Researcher: The target is an unannotated protein from a freshwater metagenome, possibly just one domain of it.

Target sequence: MAPVQVRGIPVAEAFEPYLLDLVKKFKKAGIRADIDTSDDRMQKKIRNAQLEKIPYMMIVGEDDQKAGTVSFRYRNGDQKNGINVDQAIEEILLAIKNRTQI

Starting nanobody, numbered sequentially along the chain: QVQLVESGGGLAKPGGSLRLSCVATGTIHSIAFMGWYRQAPGKDRELVAEIYIDGKIYYADSVKGRFTISRDDAKNAVYLQMSDLKSEDTAVYYCNIFAWARRGHIVPLEEYWGQGTRVTVSS

Predicted complex (target, then binder):
Amino acid sequence: MAPVQVRGIPVAEAFEPYLLDLVKKFKKAGIRADIDTSDDRMQKKIRNAQLEKIPYMMIVGEDDQKAGTVSFRYRNGDQKNGINVDQAIEEILLAIKNRTQI
Amino acid sequence: QVQLVESGGGLAKPGGSLRLSCVATGTIHSIAFMGWYRQAPGKDRELVAEIYIDGKIYYADSVKGRFTISRDDAKNAVYLQMSDLKSEDTAVYYCNIFAWARRGHIVPLEEYWGQGTRVTVSS
């Protein structure tokens, strides 16, 4: 299991405050989460998250900010967009539980 | 479906100028970042320049001061103004875009590549 489960990757500085709020919510729920605010190119941030085997890359757009939702890119390349934050938390916690039961 | 159309390549003399254009078409909601890569014969593809939705720009050291990247979000376009061209700038130049584009019920952020436009700098 990766030490970080959810990594926020901002596409621009304007998205950092929203991602930080999301990270706080995920941490309160017991999910290991952080944000990459480095000055690197976004493709390097995605590459580093892949090399660290982060299961959930949290990459949000303008629609997420407006709707209060979250979007993910998974390790396998699949994406889900505009997910209700509480629903996303429940799904991640369930996925963690299922892995520890096996 | 998103398609990228590159133009502006061709033949130039050393010290000359060219302007590359890339226009994205399709169900694009917005473009997170866009840029140019190039690949010379026998070399790996390398970053030339990249511009983000907030205006942040990255240049390769080899082109800094000679090339200028810009974007026009109303047209979903990215441009590369190439000045003081050198023989080592000879390559196929590829447009690259990371964009949110509608695909059914979702708007995923995905990478798109152009087919390439050839730039040749020779005397």

Modeller: Every structure and every effect on binding described here comes from computation, not experiment.

Researcher: What does K56Y/Y58R do to the nanobody?

Modeller: It is strongly disfavored by the calculation. In CDR2, K56 forms a salt bridge with target D39, while Y58 hydrogen-bonds to the backbone of D39 and D40 and lies against R41. The mutant has no reliable pose. Losing the charge pair and putting an arginine beside the target's R41 could both contribute.

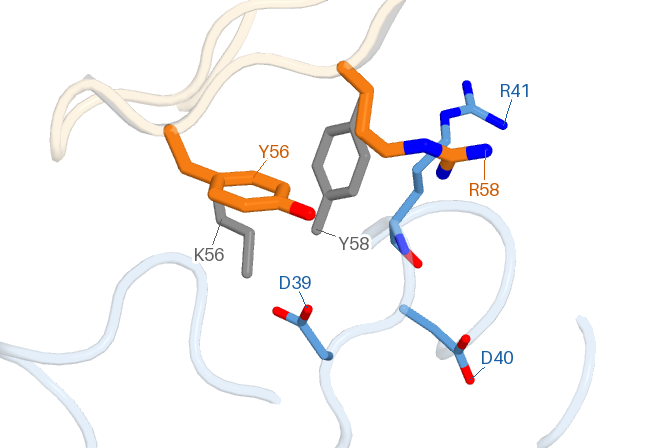
K56Y/Y58R laid onto the template's pose near target D39, D40 and R41, with old side chains gray, new ones orange and target residues blue. The close-ups each come from a single predicted structure, whose polar contacts are dashed; the discussion ignores those that don't recur across predictions.

Researcher: How about A32V/W100D?

Modeller: Affinity is expected to fall sharply. A32 in CDR1 rests on target V11, and W100 in CDR3 covers V11 and G61. No dependable binding mode emerges. Aspartate seems a poor substitute for a broad ring on this nonpolar patch, though valine may also crowd it.

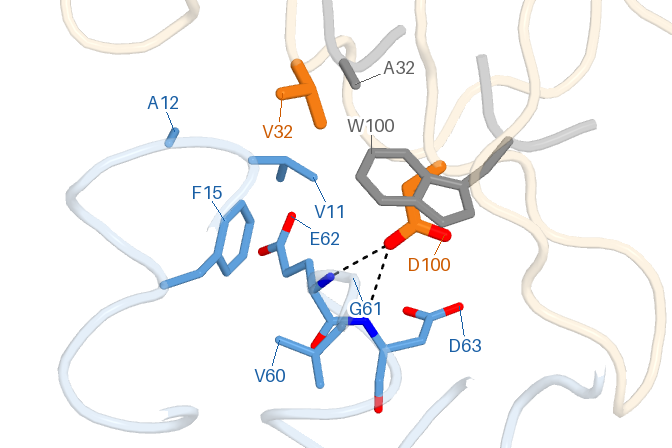
A32V/W100D near target V11, F15 and G61.

Researcher: And H29S/A101N?

Modeller: That is predicted to be helpful, and it becomes the template. H29 in CDR1 gives up its hydrogen bond and packing with target D63, and neither S29 nor N101 in CDR3 makes a lasting contact. Instead, binder R102 forms a salt bridge with D63, W100 reaches target F15, and Y58 settles against D40, while binder V107 and P108 loosen from target N81 and Q79. The benefit may come from CDR3 rearranging, but I can't assign it to either mutation.

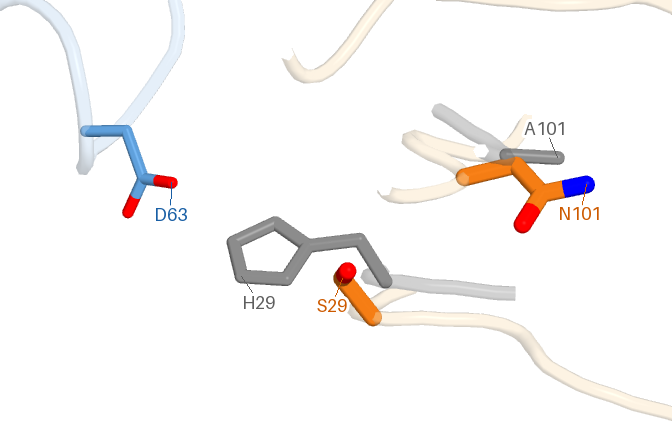
H29S/A101N with target D63.

Researcher: What happens with D54R/L109Y?

Modeller: It ranks much lower, with no trustworthy pose. In the template, D54 in CDR2 sits against target A12, and L109 in CDR3 hydrogen-bonds through its backbone to target R73 and Q79. Both replacements are bulkier and may not fit.

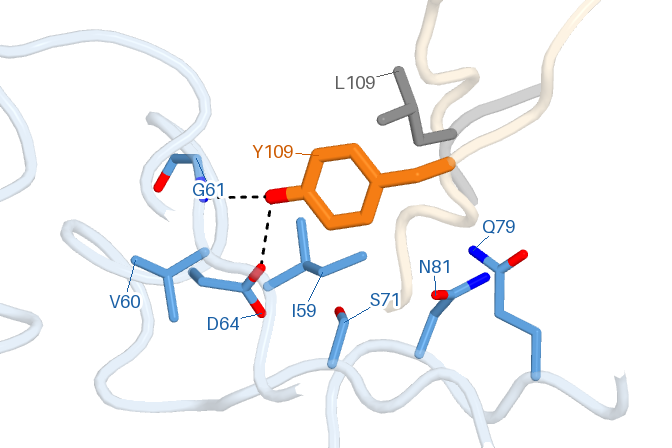
L109Y near target I59, Q79 and N81.

Researcher: What about Y58F/N96K?

Modeller: It is predicted to be harmless, with no clear gain, so the template stays. F58 loses the hydrogen bond to target D40's backbone but still lies against D40 and R41, suggesting that the ring matters more than the hydroxyl. Position 96 in CDR3 only grazes target Q43 either way. Binder Y37, in the framework, loses its hydrogen bonds to R41 and Q43, and F98 in CDR3 shifts from Q43 to target M42 and I46.

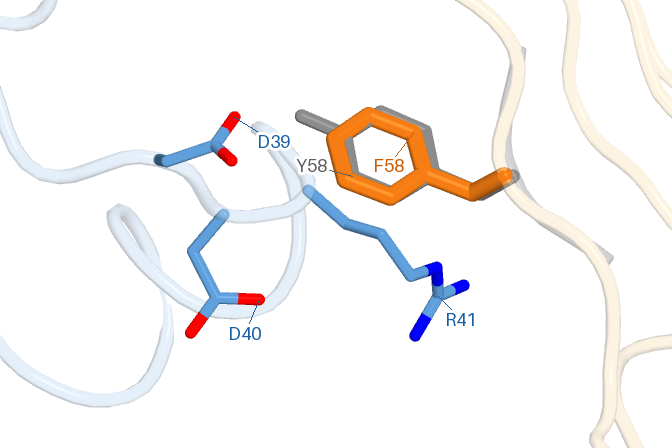
Y58F beside target D39, D40 and R41.

Researcher: How does A32L/P108K fare?

Modeller: The calculation heavily disfavors it and finds no convincing pose. Binder A32 now only brushes target V11, and P108 in CDR3 lightly touches Q79 and N81. Such light contacts don't explain the result. There may be little room at 32, where valine also appears in a poorly ranked mutant, but neither is tested alone.

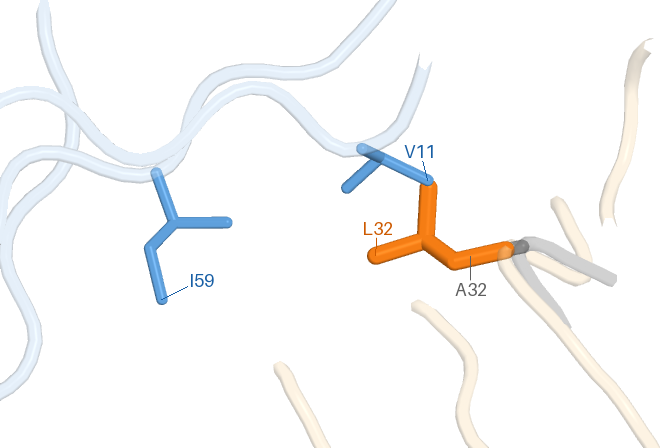
A32L laid onto the template's pose near target V11 and I59.

Researcher: And I106V/L109Y, both in CDR3?

Modeller: That is expected to reduce affinity greatly. V106 skims target N81 just as I106 does. Y109 keeps the backbone hydrogen bond to target Q79 but loses the one to R73, and binder Y37 loses its bond to Q43. Tyrosine at 109 recurs in poorly ranked mutants, so I suspect its ring disturbs the backbone's fit.

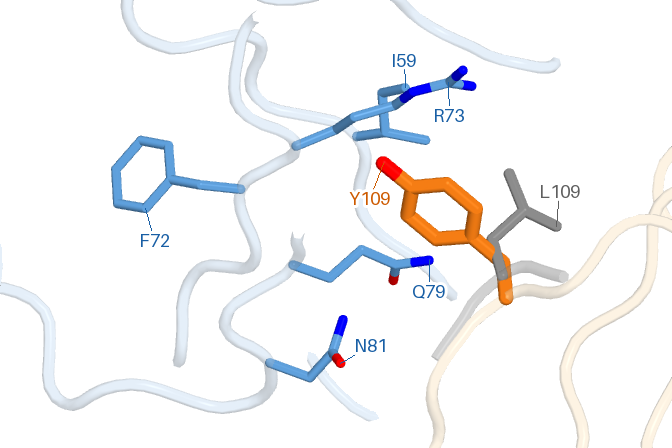
L109Y beside target I59, R73, Q79 and N81.

Researcher: What does Y58F/E110G give?

Modeller: It ranks far below the template. F58 again keeps its packing on target D40 and R41. E110 in CDR3 has no stable contact, and G110 just grazes Q79. Nearby contacts shuffle: binder W100 trades F15 for V60, F98 trades Q43 for M42, and E111 replaces Y37 in bonding to Q43. Since Y58F is tolerated alongside N96K, E110G is the likelier cause, perhaps by loosening the loop.

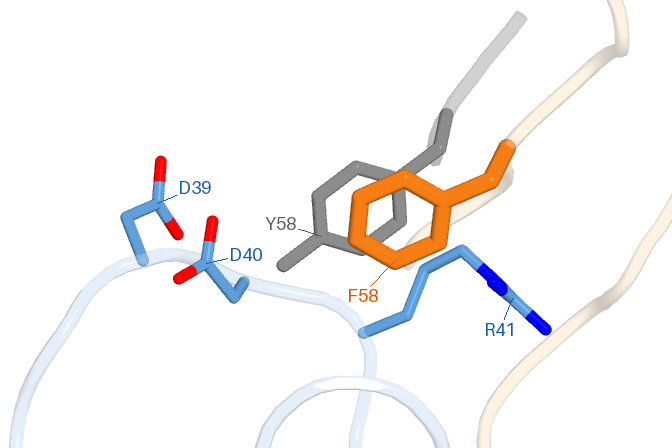
Y58F with target D39, D40 and R41.

Researcher: What about W100L/L109R?

Modeller: The pair is predicted to be very harmful, and its pose is uncertain. Leucine stays nonpolar but may be too small to span target V11, F15 and G61 as W100 does. Arginine at 109 would also bring positive charge close to the target's R73.

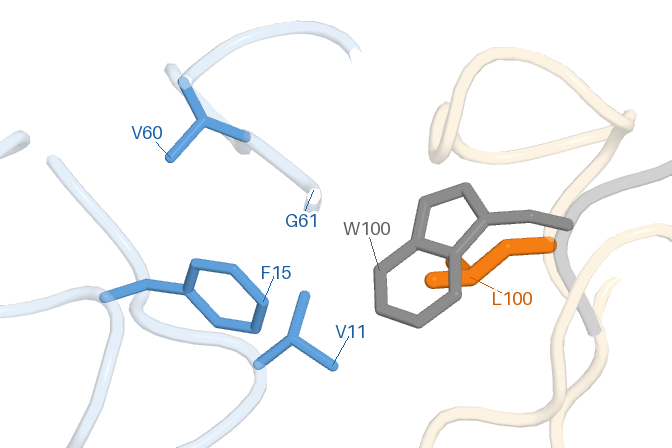
W100L near target V11, F15, V60 and G61.

Researcher: And P108N/L109D?

Modeller: A large loss of affinity is expected, again without a reliable pose. The template's light touch on target Q79 and N81 and its backbone bonds to R73 and Q79 probably depend on loop shape. Removing both a rigid proline and a nonpolar leucine could alter that shape, even though aspartate might seem to complement R73.

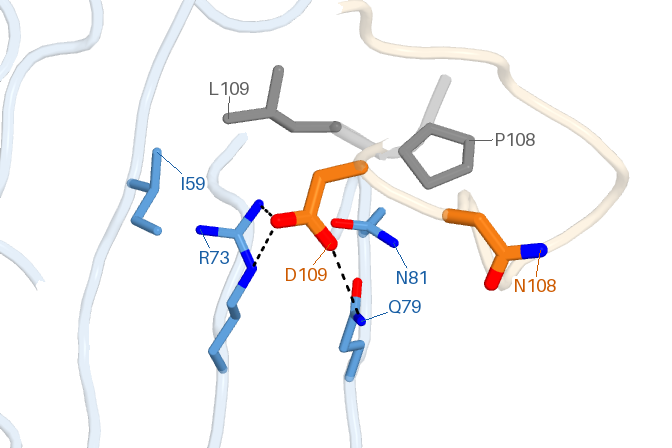
P108N/L109D near target I59, R73, Q79 and N81.

Researcher: How does F33D/F98T compare?

Modeller: It ranks far lower and cannot be placed with confidence. F33 in CDR1 lies against target M42 and Q43, and F98 against Q43, at the start of a target helix. Small polar side chains presumably cannot replace the cover those rings provide.

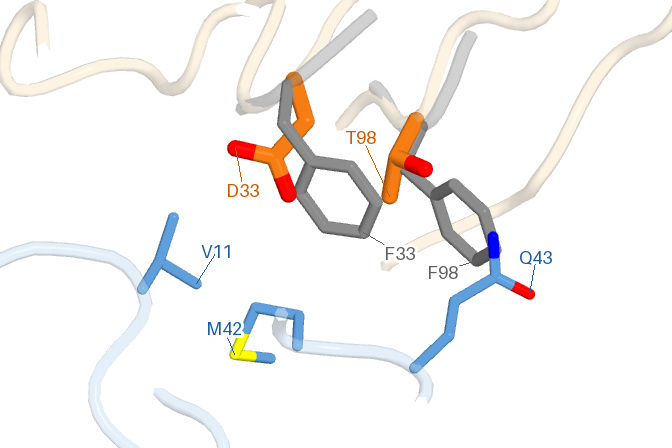
F33D/F98T laid onto the template's pose near target V11, M42 and Q43.

Researcher: What about Y52L/Y58F in CDR2?

Modeller: It ranks about level, so the template is unchanged. L52 loses tyrosine's hydrogen bond to the backbone of target M42 but keeps the packing, and F58 lies along D39, D40 and R41. Binder E50 trades its salt bridge with R41 for packing there and a bond to M42's backbone. Binder F33 gains I46, while W100 loses F15 and Y37 loses Q43. Nonpolar contact and rearranged bonds apparently make up for the missing hydroxyls.

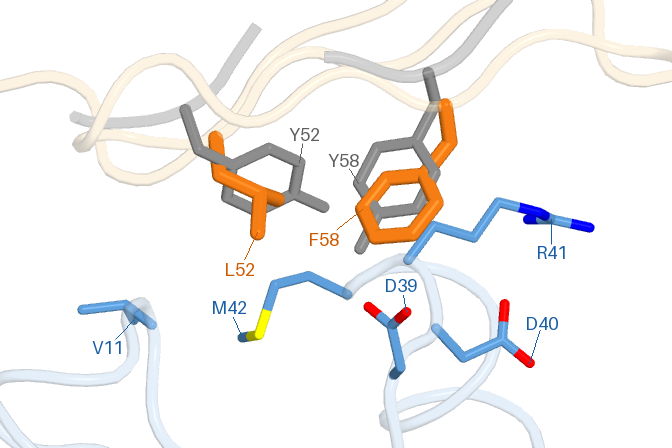
Y52L/Y58F beside target D39, D40, R41 and M42.

Researcher: And F33Y/P108G?

Modeller: This is favored by the calculation and becomes the template, retaining H29S/A101N. Y33 still rests on target M42 and now hydrogen-bonds to Q43, while binder Y37 loses its bond to that residue. G108 only brushes target N81. Tyrosine seems suited to a spot where a nonpolar methionine adjoins a polar glutamine, though the glycine's flexibility may contribute too.

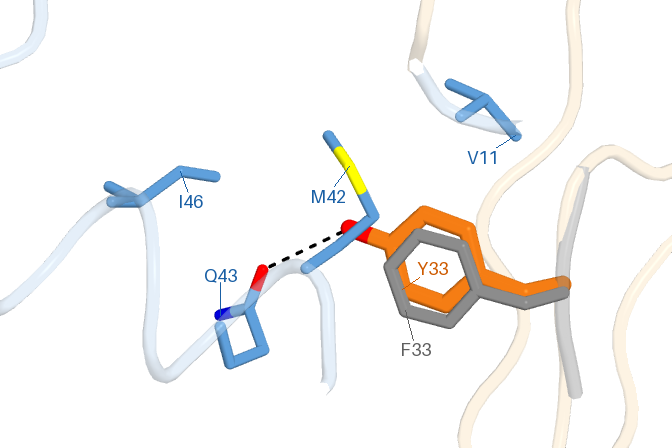
F33Y beside target V11, M42, Q43 and I46.

Researcher: What does Y52N/G108A do?

Modeller: It is expected to reduce affinity substantially. N52 loses both the packing and the backbone bond with target M42, and only grazes V11 and A12. Binder D54 gains bonds to the backbone of target E13 and A14, but Y58 lets go of D40. A108 lightly touches Q79 and N81. Since leucine at 52 keeps contact with M42 and is tolerated, uncovering M42 is a plausible cause, although G108A may share the blame.

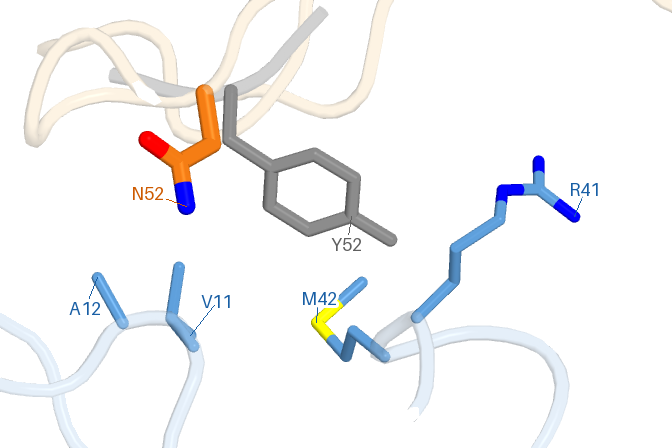
Y52N near target V11, A12, R41 and M42.

Researcher: How about Y33F/E111D?

Modeller: The calculation strongly disfavors it. F33 keeps target M42 but loses the hydrogen bond to Q43. Position 111 in CDR3 has no lasting contact as either acid. That fits a useful role for the Y33 hydroxyl, but an indirect effect of E111D can't be excluded.

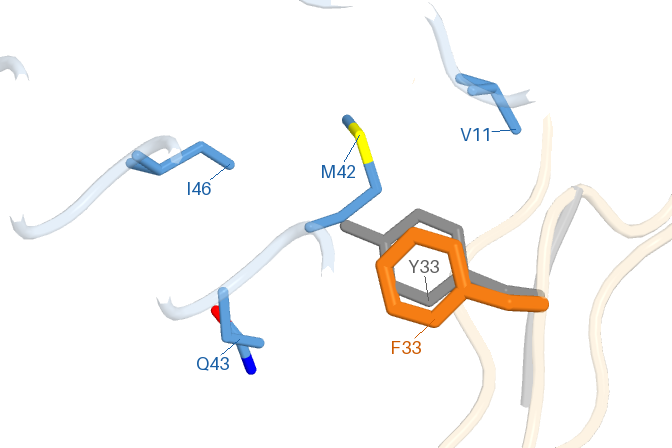
Y33F with target V11, M42, Q43 and I46.

Researcher: And Y52V/I53F?

Modeller: It is predicted to be very harmful, with no dependable pose. Valine may be too short to reach target M42 as tyrosine and leucine do. I53 in CDR2 only skims V11 and A12, and a phenylalanine could crowd that loop.

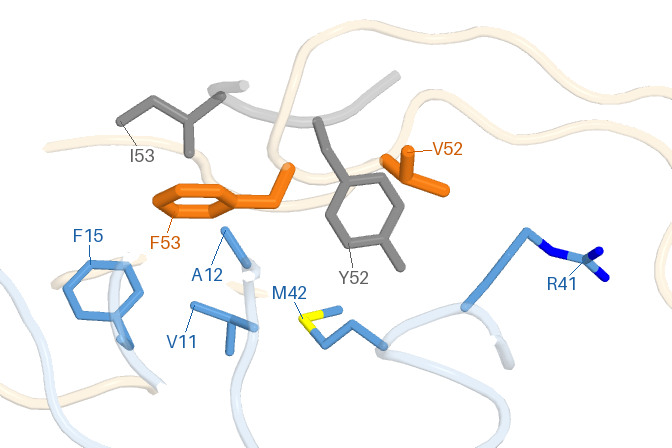
Y52V/I53F near target V11, A12, R41 and M42.

Researcher: Which design comes out best overall?

Modeller: The one carrying H29S/F33Y/A101N/P108G. It ranks far above the start, and its interface is predicted with confidence.

Final sequence: QVQLVESGGGLAKPGGSLRLSCVATGTISSIAYMGWYRQAPGKDRELVAEIYIDGKIYYADSVKGRFTISRDDAKNAVYLQMSDLKSEDTAVYYCNIFAWNRRGHIVGLEEYWGQGTRVTVSS

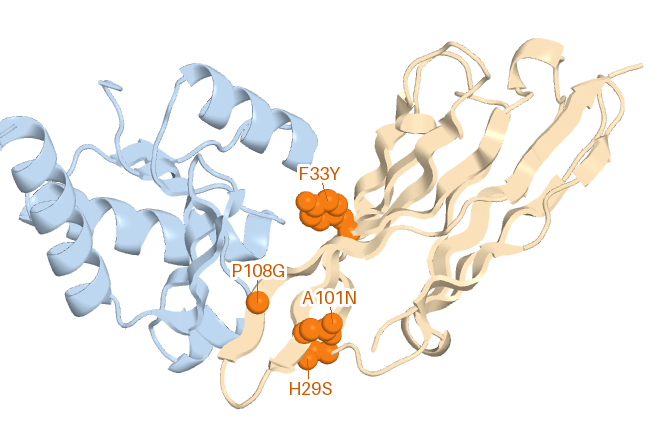
The whole final complex, with the target pale blue, the binder pale orange and side chains that differ from the start as orange spheres.

Researcher: So what does this target want from a binder?

Modeller: The predictions favor large side chains around target M42 and Q43: tyrosine at binder position 33, tyrosine or leucine at 52, and phenylalanine at 98. The target's charged D39–R41 loop is met by K56 pairing with D39, by Y37, L47 and E50 around R41, and by an aromatic ring at 58 whose hydroxyl appears optional. The patch at target V11 and G61 seems to suit tryptophan at 100 with a small alanine at 32. Along the target strand, binder I106 rests on N81 and L109 bonds through its backbone to Q79, with glycine favored at 108 in combination with Y33.

Mutants that shrink the rings at 33, 98 or 100, enlarge 32, put a short side chain at 52, or replace L109 with an aromatic or charged residue all rank much lower, as do those changing E110 or E111 despite their lack of steady contacts. Because every mutation comes paired with another, these are patterns to avoid rather than verdicts on single residues.